# A minibinder on the face of a DUF4369 domain

The surface we are looking at is mostly a sheet of beta strands, bordered by loops and a stretch of helix. It belongs to a DUF4369 domain-containing protein from Cytophagia, and a 76-residue minibinder covers it with two helices and nearby loops.

Here is the target: MATFSVNKIPLNIFLLMLLAGACKLDRKKEVDRNRFSFKAYADTRTFFQNVRMIYYDREQIGDGMVIAFRFKARPKDTLQFHLQPTIVLNQQTDDALLFLEATQTYDSVNLIIDGQSYLLKDRNRENILEFATIIYEAIMAEKTINLNNQQQLLFQNEDQKENFRKVMSDYYRLTRIF

And here is the starting binder: SASTLSPDELFALLDKAQKAVAKLKKKNGGGSDPTPDQVEQAVRPLVQEARDDNPDMSEEEFEQWVQFIARMARGQ

Predicted complex (target, then binder):
């Protein structure tokens, strides 16, 4: 009588488990400000282009060396105030910049998170990245984020939070902040 | 060509553009956003100033920067 041995996990299932683990690594709850950077690298750019770029609309600027990436699933309704990070990559210089676009014009944005006020007013690259990172960490900590100037939630649903998180994670990976 | 705005030039330009848009919003009584055409008209001379410092910028690239900065200053 033949005996059966239990087969080991097939290679393709093992690879899928590794990929699922790698996806979990992009969900860090805290971002080290000492690692803040505005430069991409050849390997991180290649990963973004091959794995993540399909989720973005592209706007080419100049001779095609500067590309703005906007998340396809971003909120576009102009009847409510929405913030969305936009990644701008200069492929010649490897400058990787983050902007916060909104569905309504703004001079400043004031958020209330756990009773603390956070203001974005001077929109230089350091202030934008810090402000966007405060939002990212609040999402990861499952904190409520209120717009003080509109007395409303910044995010209306979990999909909007996840979309914001994904763009920030893509930027952090692109710049080796993660 | 490599006639791309540097990060410092880009953020300085955006700061000027956002201030120009805020000024337009005050002219409208503060109750409505400026139209895309109003924003473009306000932004175009600011981008031209940046172009003067970057003489290799083509007319096509200039127009693309005008549209990008105008969109970023509107926030849309």
């Amino acid at each position: 009588m033949a005996t059966f041995s239990v087969n080991k996990i097939p290679l393709n299932i093992f690879l899928l488990m590794l990929l699922a683990g790698a996806c979990k690594l992009d969900r860090k709850k805290e971002v080290d400000r000492n690692r803040f950077s505005f430069k991409a690298y050849a390997d991180t750019r290649t990963f973004f282009q091959n794995v993540r770029m399909i989720y973005y609309d592209r706007e080419q600027i100049g001779d095609g060396m500067v590309i703005a990436f906007r998340f396809k699933a971003r909120p576009k309704d102009t009847l409510q105030f929405h913030l969305q990070p936009t990644i701008v990559l200069n492929q010649q210089t490897d400058d990787a910049l983050l902007f916060l676009e909104a569905t309504q014009t703004y001079d400043s944005v004031n958020l209330i998170i756990d009773g603390q006020s956070y203001l974005l007013k001077d929109r230089n690259r350091e202030n934008i990245l810090e402000f966007a990172t405060i939002i990212y960490e609040a999402i990861m900590a499952e904190k409520t984020i209120n717009l003080n100037n509109q007395q409303q939630l910044l995010f209306q649903n979990e999909d909007q939070k996840e979309n914001f998180r994904k763009v920030m994670s893509d930027y952090y990976r692109l710049t080796r902040i993660f | 060509s490599a006639s791309t705005l540097s990060p410092d030039e880009l953020f300085a330009l955006l700061d000027k553009a956002q201030k120009a848009v805020a000024k337009l919003k005050k002219k409208n009584g503060g109750g409505s956003d400026p139209t895309p055409d109003q924003v473009e008209q306000a932004v175009r001379p600011l981008v031209q100033e940046a172009r003067d410092d970057n003489p290799d910028m083509s007319e096509e690239e200039f127009e693309q920067w005008v549209q990008f900065i105008a969109r970023m200053a509107r926030g849309q």

Every structure and every verdict on binding you will meet is computed, and none is measured. All changes are in the binder, and each variant is compared with the baseline, the best design up to that point.

## Helix 3 and the amino terminus

We begin with methionine 72 to phenylalanine. This methionine, in helix 3, rests against the target's Phe99 and Glu101. The variant ranks worse. The ring keeps both partners, while the binder's Glu61 loses touch with the target's Gly62. Perhaps a rigid ring fits here less easily than a flexible chain.

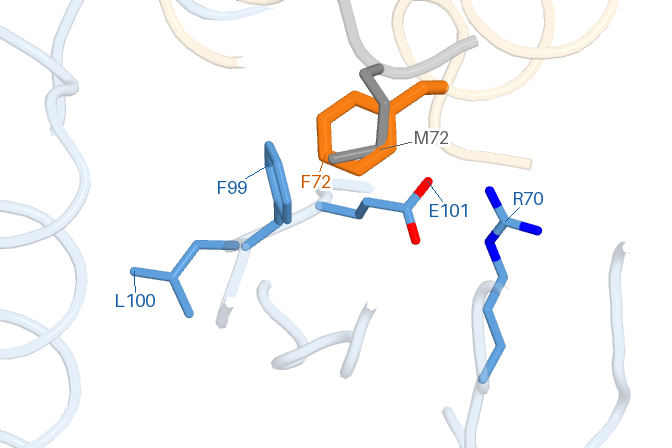
Methionine 72 to phenylalanine near the target's Phe99 and Glu101, with the old side chain gray, the new one orange and target residues blue. In every panel, a dashed line is a polar contact in that particular model; the text follows the consensus of the predictions, so the two can differ.

Next we pair glutamine 64 to asparagine with phenylalanine 68 to glutamate. The glutamine touches the target's Ile61 and hydrogen-bonds to its Gly62 backbone; the phenylalanine covers its Glu59, Ile61, Ala68 and Val88. Computed binding drops sharply, and no reliable placement emerges. A negative charge on a largely greasy patch beside Glu59 is a plausible cause, though we cannot separate the changes.

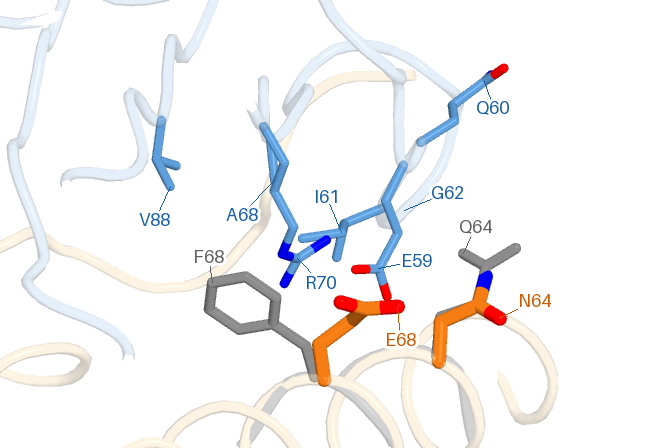
Glutamine 64 to asparagine and phenylalanine 68 to glutamate, laid onto the earlier pose, near the target's Glu59, Ile61 and Gly62.

Now take alanine 2 to serine, where the binder's opening loop just grazes the target's Gln92. The change is predicted to be harmless but brings no gain. Serine is equally peripheral, so the baseline stays.

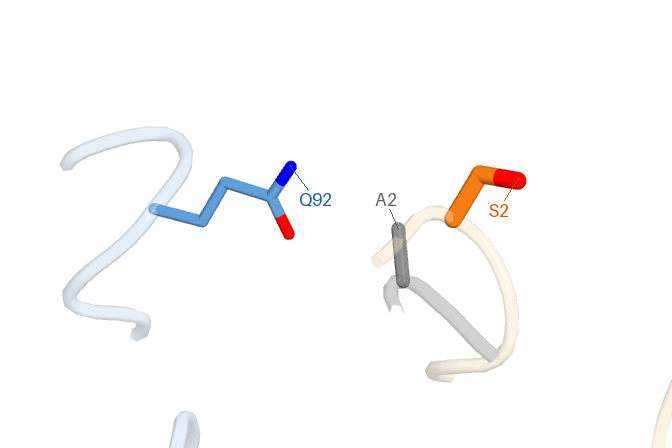
Alanine 2 to serine beside the target's Gln92.

## Aromatic contacts and loop partners

In helix 1, we change phenylalanine 11 to arginine. The ring sits among the target's Leu97, Phe99, Asn124, Arg125 and Ile128. This is predicted to destabilize the complex severely. The binder has no dependable pose, probably because a positive charge suits neither those hydrophobic side chains nor the neighbouring Arg125.

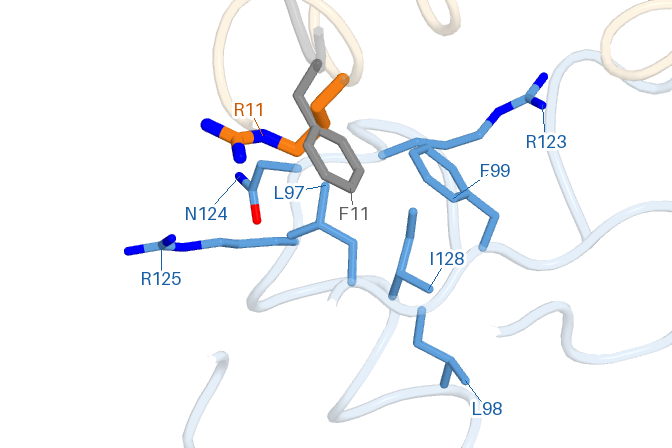
Phenylalanine 11 to arginine among the target's Leu97, Phe99, Arg125 and Ile128.

Consider aspartate 33 to tyrosine together with phenylalanine 68 to tyrosine. The aspartate, in a loop, hydrogen-bonds to the target's Thr105 backbone, and the phenylalanine covers the patch around its Ile61. The variant scores far below the baseline. With no trustworthy pose, we can only guess whether bulk at 33, a buried hydroxyl at 68, or both are responsible.

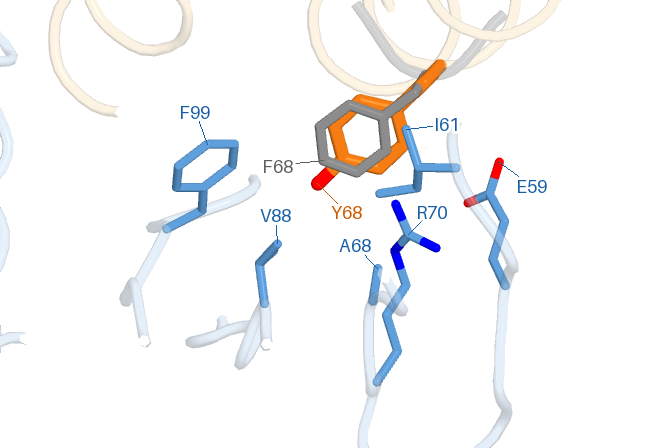
Phenylalanine 68 to tyrosine near the target's Glu59, Ile61, Ala68 and Val88.

Another pair is proline 7 to serine and aspartate 33 to asparagine. The proline, early in helix 1, leans on the target's Asp95 and Leu97, while the aspartate has its bond to Thr105. Computed binding goes up. The binder's Ser7 hydrogen-bonds to Asp95 and still touches Leu97; its Asn33 bonds to the target's Thr103 and Thr105 backbones and contacts Gln104. Both new side chains can donate hydrogen bonds, so either could contribute. We carry both forward in the new baseline.

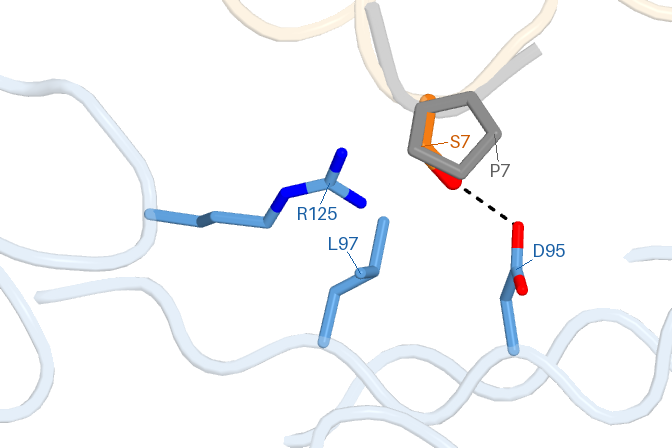
Proline 7 to serine beside the target's Asp95, Leu97 and Arg125.

## The carboxyl end and the face of helix 1

Here we combine methionine 72 to phenylalanine with glutamine 76 to serine. The methionine lies on the target's Phe99 and Glu101; the terminal glutamine touches its Thr78 and pairs backbone to backbone with its Ala102. The combination ranks far worse. The ring adds the target's Thr86, but the serine hardly reaches anything, and the binder's Asn33 and Arg74 lose bonds to the target's Thr105. The grip on that loop seems loosened, by either change or both.

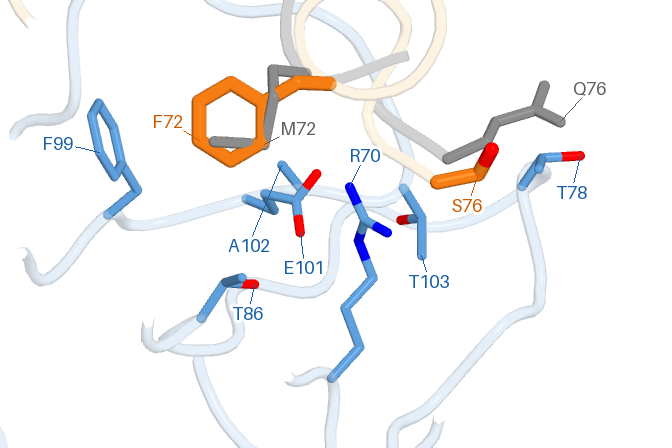
Methionine 72 to phenylalanine and glutamine 76 to serine near the target's Phe99, Glu101 and Ala102.

What about methionine 72 to phenylalanine alone on this baseline, at the same contact with Phe99 and Glu101? It is predicted to be harmful. The ring trades Glu101 for the target's Arg123. The binder's Ser7 switches from the target's Asp95 to Arg125, and its Leu10 and Val21 lose their contacts, suggesting that the ring displaces helix 1.

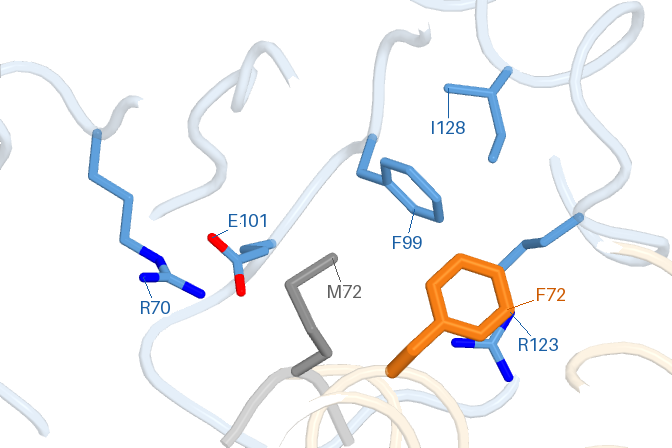
Methionine 72 to phenylalanine near the target's Phe99, Glu101 and Arg123.

We return to the ring nestled among the target's Leu97, Phe99 and Ile128 with phenylalanine 11 to threonine. Computed binding goes down. Threonine reaches only the target's Asn124, and the binder's Arg74 and Gln76 lose backbone bonds. A new salt bridge from the binder's Asp15 to the target's Arg123 apparently cannot replace the missing hydrophobic bulk.

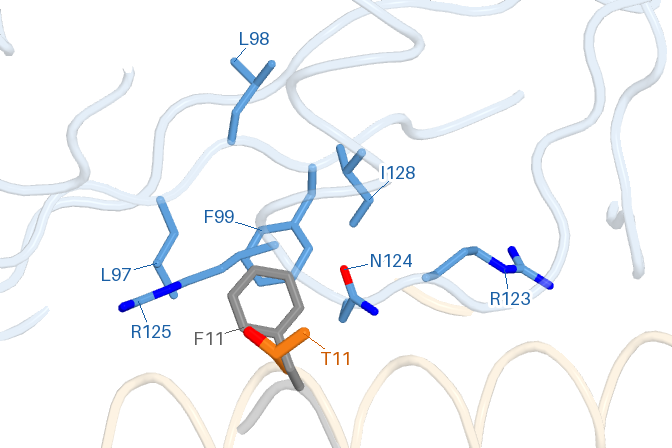
Phenylalanine 11 to threonine among the target's Leu97, Phe99, Asn124 and Ile128.

Now glutamine 18 to glycine comes with methionine 72 to phenylalanine. The glutamine, in helix 1, lies against the target's Arg123 and hydrogen-bonds to it; the methionine has its usual Phe99 and Glu101. The variant scores below the baseline. Glycine scarcely meets Arg123, the ring adds the target's Thr86, and the binder's Asn33 and Arg74 lose bonds to the Thr105 loop. Either change could be costly.

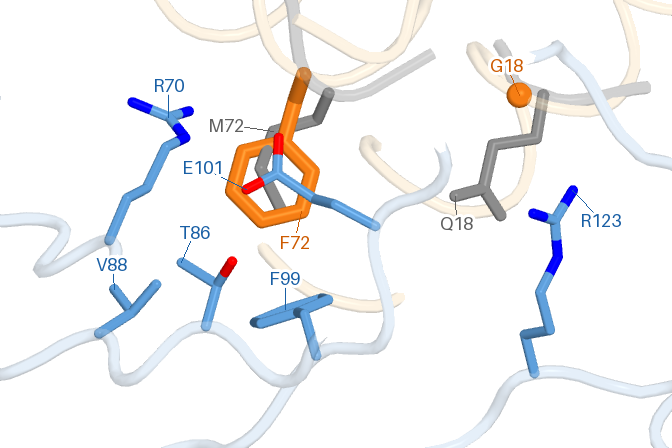
Glutamine 18 to glycine and methionine 72 to phenylalanine near the target's Phe99, Glu101 and Arg123.

Also in helix 1, we try leucine 10 to lysine with alanine 22 to tyrosine. The leucine contacts the target's Phe99, and the alanine its Asp107. The pair is predicted to be very harmful, leaving the binder's position uncertain. Lysine may bury a charge, and tyrosine may crowd a small space, but neither is tested alone.

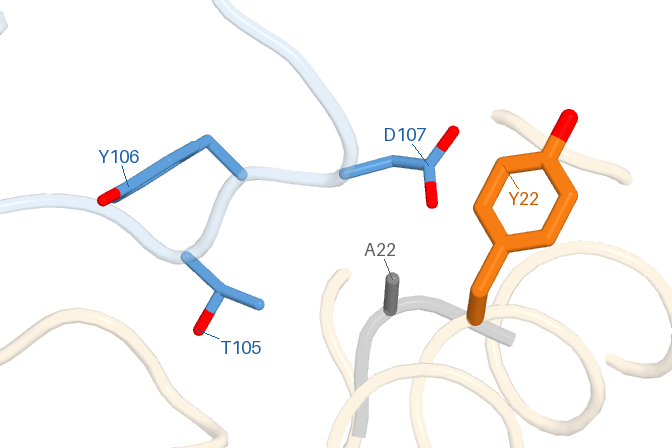
Alanine 22 to tyrosine near the target's Thr105, Tyr106 and Asp107.

Then we have glutamine 76 to serine by itself, at the residue that touches the target's Thr78 and bonds to its Ala102 backbone. This is predicted to stabilize the complex. Serine gives up Thr78 but keeps the backbone bond, and the binder's Asn33 and Arg74 each gain a hydrogen bond to the target's Thr105. A smaller side chain may let the tail settle, a benefit absent alongside phenylalanine 72. This becomes the baseline.

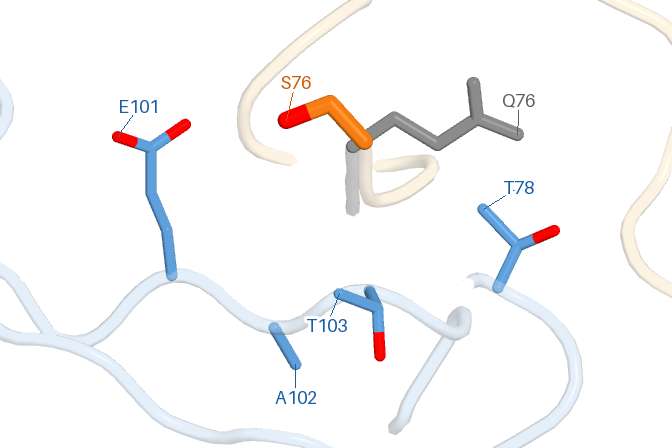
Glutamine 76 to serine near the target's Thr78, Ala102 and Thr103.

On its own, glutamine 18 to glycine alters the binder's hydrogen-bond partner for the target's Arg123. The variant ranks worse. Glycine only brushes the target's Tyr106 and Arg123, and the binder's Lys25 and Arg74 lose contacts with its Thr105. The missing side chain and glycine's poor helix propensity may both matter.

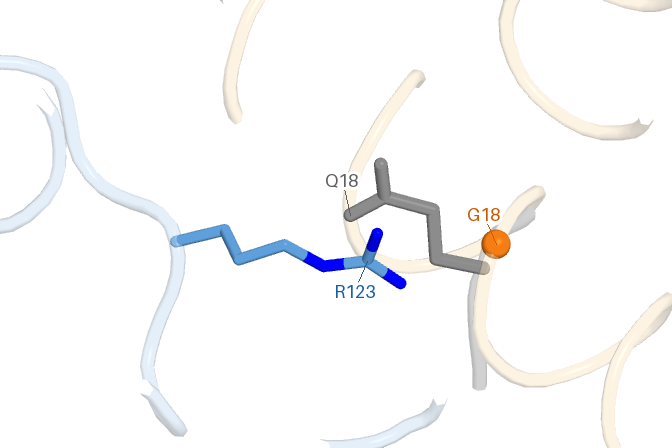
Glutamine 18 to glycine beside the target's Arg123.

## Around the Gly62 loop

We now join glutamine 64 to arginine with methionine 72 to phenylalanine. The glutamine bonds to the target's Gly62 backbone, and the methionine sits on its Phe99 and Glu101. Computed binding falls steeply. Arginine lies on the target's Ile61 instead, and the ring adds its Thr86 and Val88. Meanwhile, the binder's Leu10 leaves Phe99, its Trp65 leaves the target's Val66, and its Asn33 loses a bond to Thr105. The ring's history makes it a suspect.

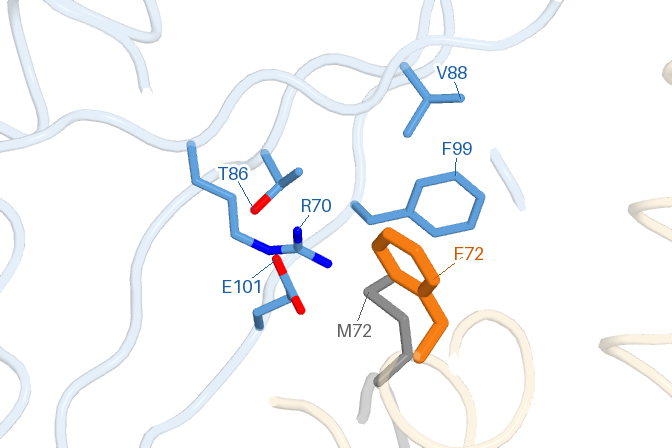
Methionine 72 to phenylalanine near the target's Thr86, Val88, Phe99 and Glu101.

Take glutamine 64 to arginine alone, again at the bond to the target's Gly62. It scores level with the baseline, which we keep. Arginine rests on the target's Ile61, and the binder's Thr4 and Glu61 pick up its Asp63, perhaps offsetting the lost bond. So the previous drop probably needs phenylalanine 72.

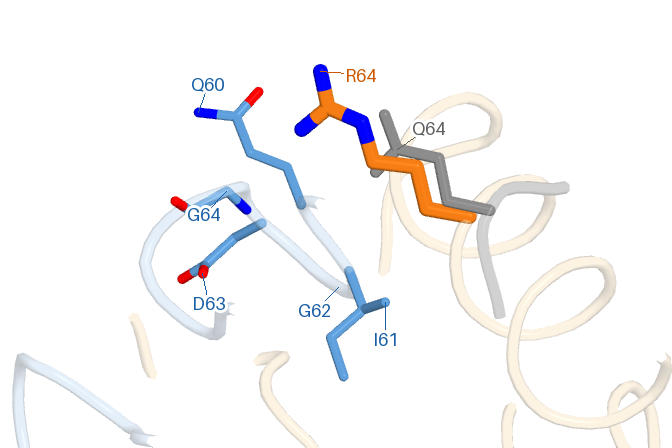
Glutamine 64 to arginine near the target's Ile61, Gly62 and Asp63.

One helical turn away is glutamate 61 to tyrosine, at a residue that only skims the target's Gly62. The change is predicted to destabilize the complex. Tyrosine contacts Gly62 and hydrogen-bonds to the target's Asp63, yet the binder's Asn33 and Arg74 lose contacts with the Thr105 loop. A gain at one edge may pull the binder off another.

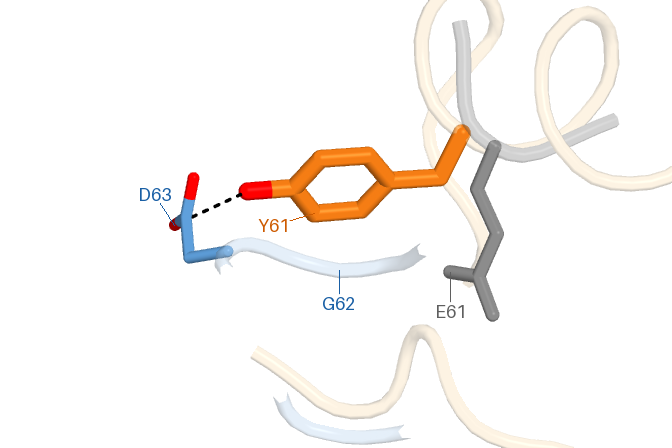
Glutamate 61 to tyrosine beside the target's Gly62 and Asp63.

## Helix 1 against the sheet

With serine 7 to proline, we restore the starting residue where serine bonds to the target's Asp95 and touches its Leu97. The variant scores below the baseline. Proline touches both but cannot donate that hydrogen bond, and the binder's Lys25 and Asn33 lose loop contacts. This supports a contribution from serine in the earlier paired gain.

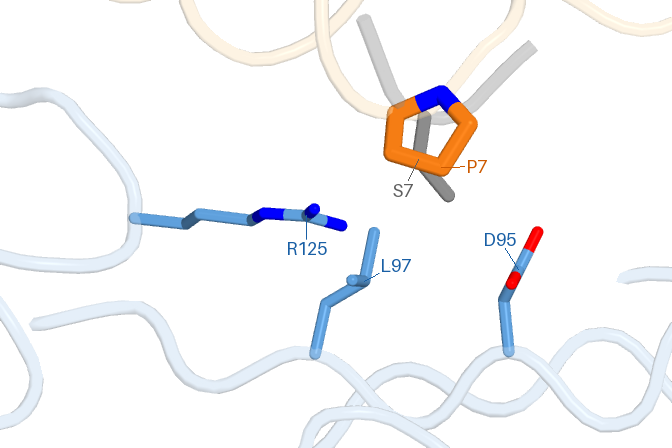
Serine 7 to proline beside the target's Asp95 and Leu97.

Further along, we change leucine 14 to tyrosine, where leucine lies against the target's Phe99. Computed binding holds about steady, and the baseline stays. Tyrosine keeps Phe99, adds the target's Arg123 and Ile128, and bonds to its Leu100 backbone. The binder's Asp15 forms a salt bridge with Arg123 while its Gln18 loses the bond there, so gains and losses may cancel.

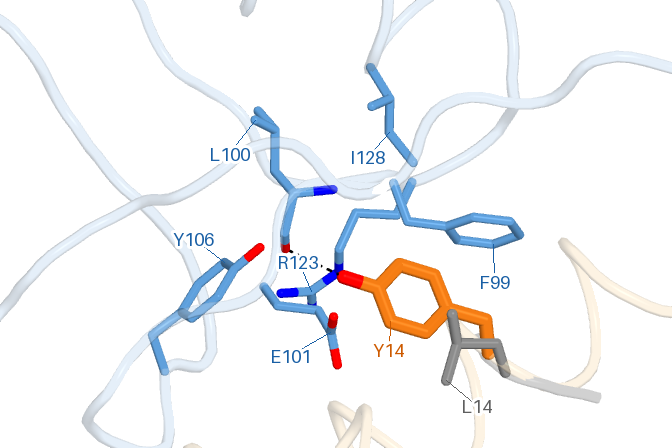
Leucine 14 to tyrosine near the target's Phe99, Leu100, Arg123 and Ile128.

## The whole interface

The best design carries proline 7 to serine, aspartate 33 to asparagine and glutamine 76 to serine. It ranks far better than the start, with a confidently predicted interface.

Here is its sequence: SASTLSSDELFALLDKAQKAVAKLKKKNGGGSNPTPDQVEQAVRPLVQEARDDNPDMSEEEFEQWVQFIARMARGS

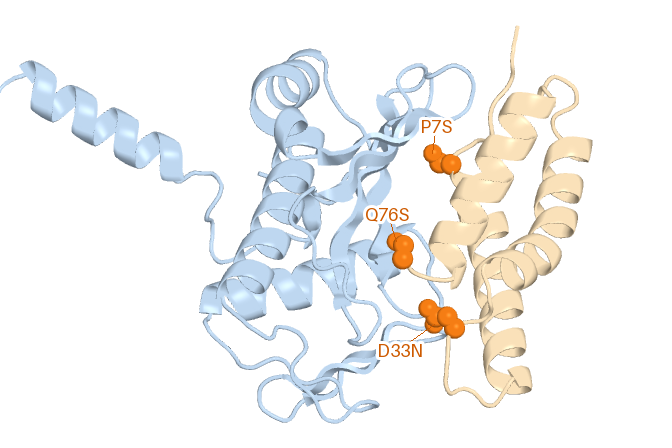
The final complex, with the target pale blue, the binder pale orange and the side chains that differ from the start as orange spheres.

So what does this target want? The predictions favor hydrophobic cover around its Phe99: a large nonpolar ring at binder position 11, flexible methionine at 72, and leucine at 10 and 14, with tyrosine tolerated at 14. Phenylalanine 68 covers the target's Ile61 patch, although its replacements are tested only in pairs.

Around that core, the predictions favor hydrogen-bonding side chains: serine 7 for the target's Asp95 and glutamine 18 for its Arg123. Along the target's Ala102 to Thr105 stretch, they favor a small serine at 76, with the binder's Arg74 backbone and Asn33 supplying bonds, though asparagine's own share is unresolved. Binder positions 2 and 64 show some freedom.

The predictions argue against arginine or threonine at 11, phenylalanine at 72, glycine at 18, proline at 7 and tyrosine at 61, and against new local contacts that come at the expense of the target's Thr105 loop.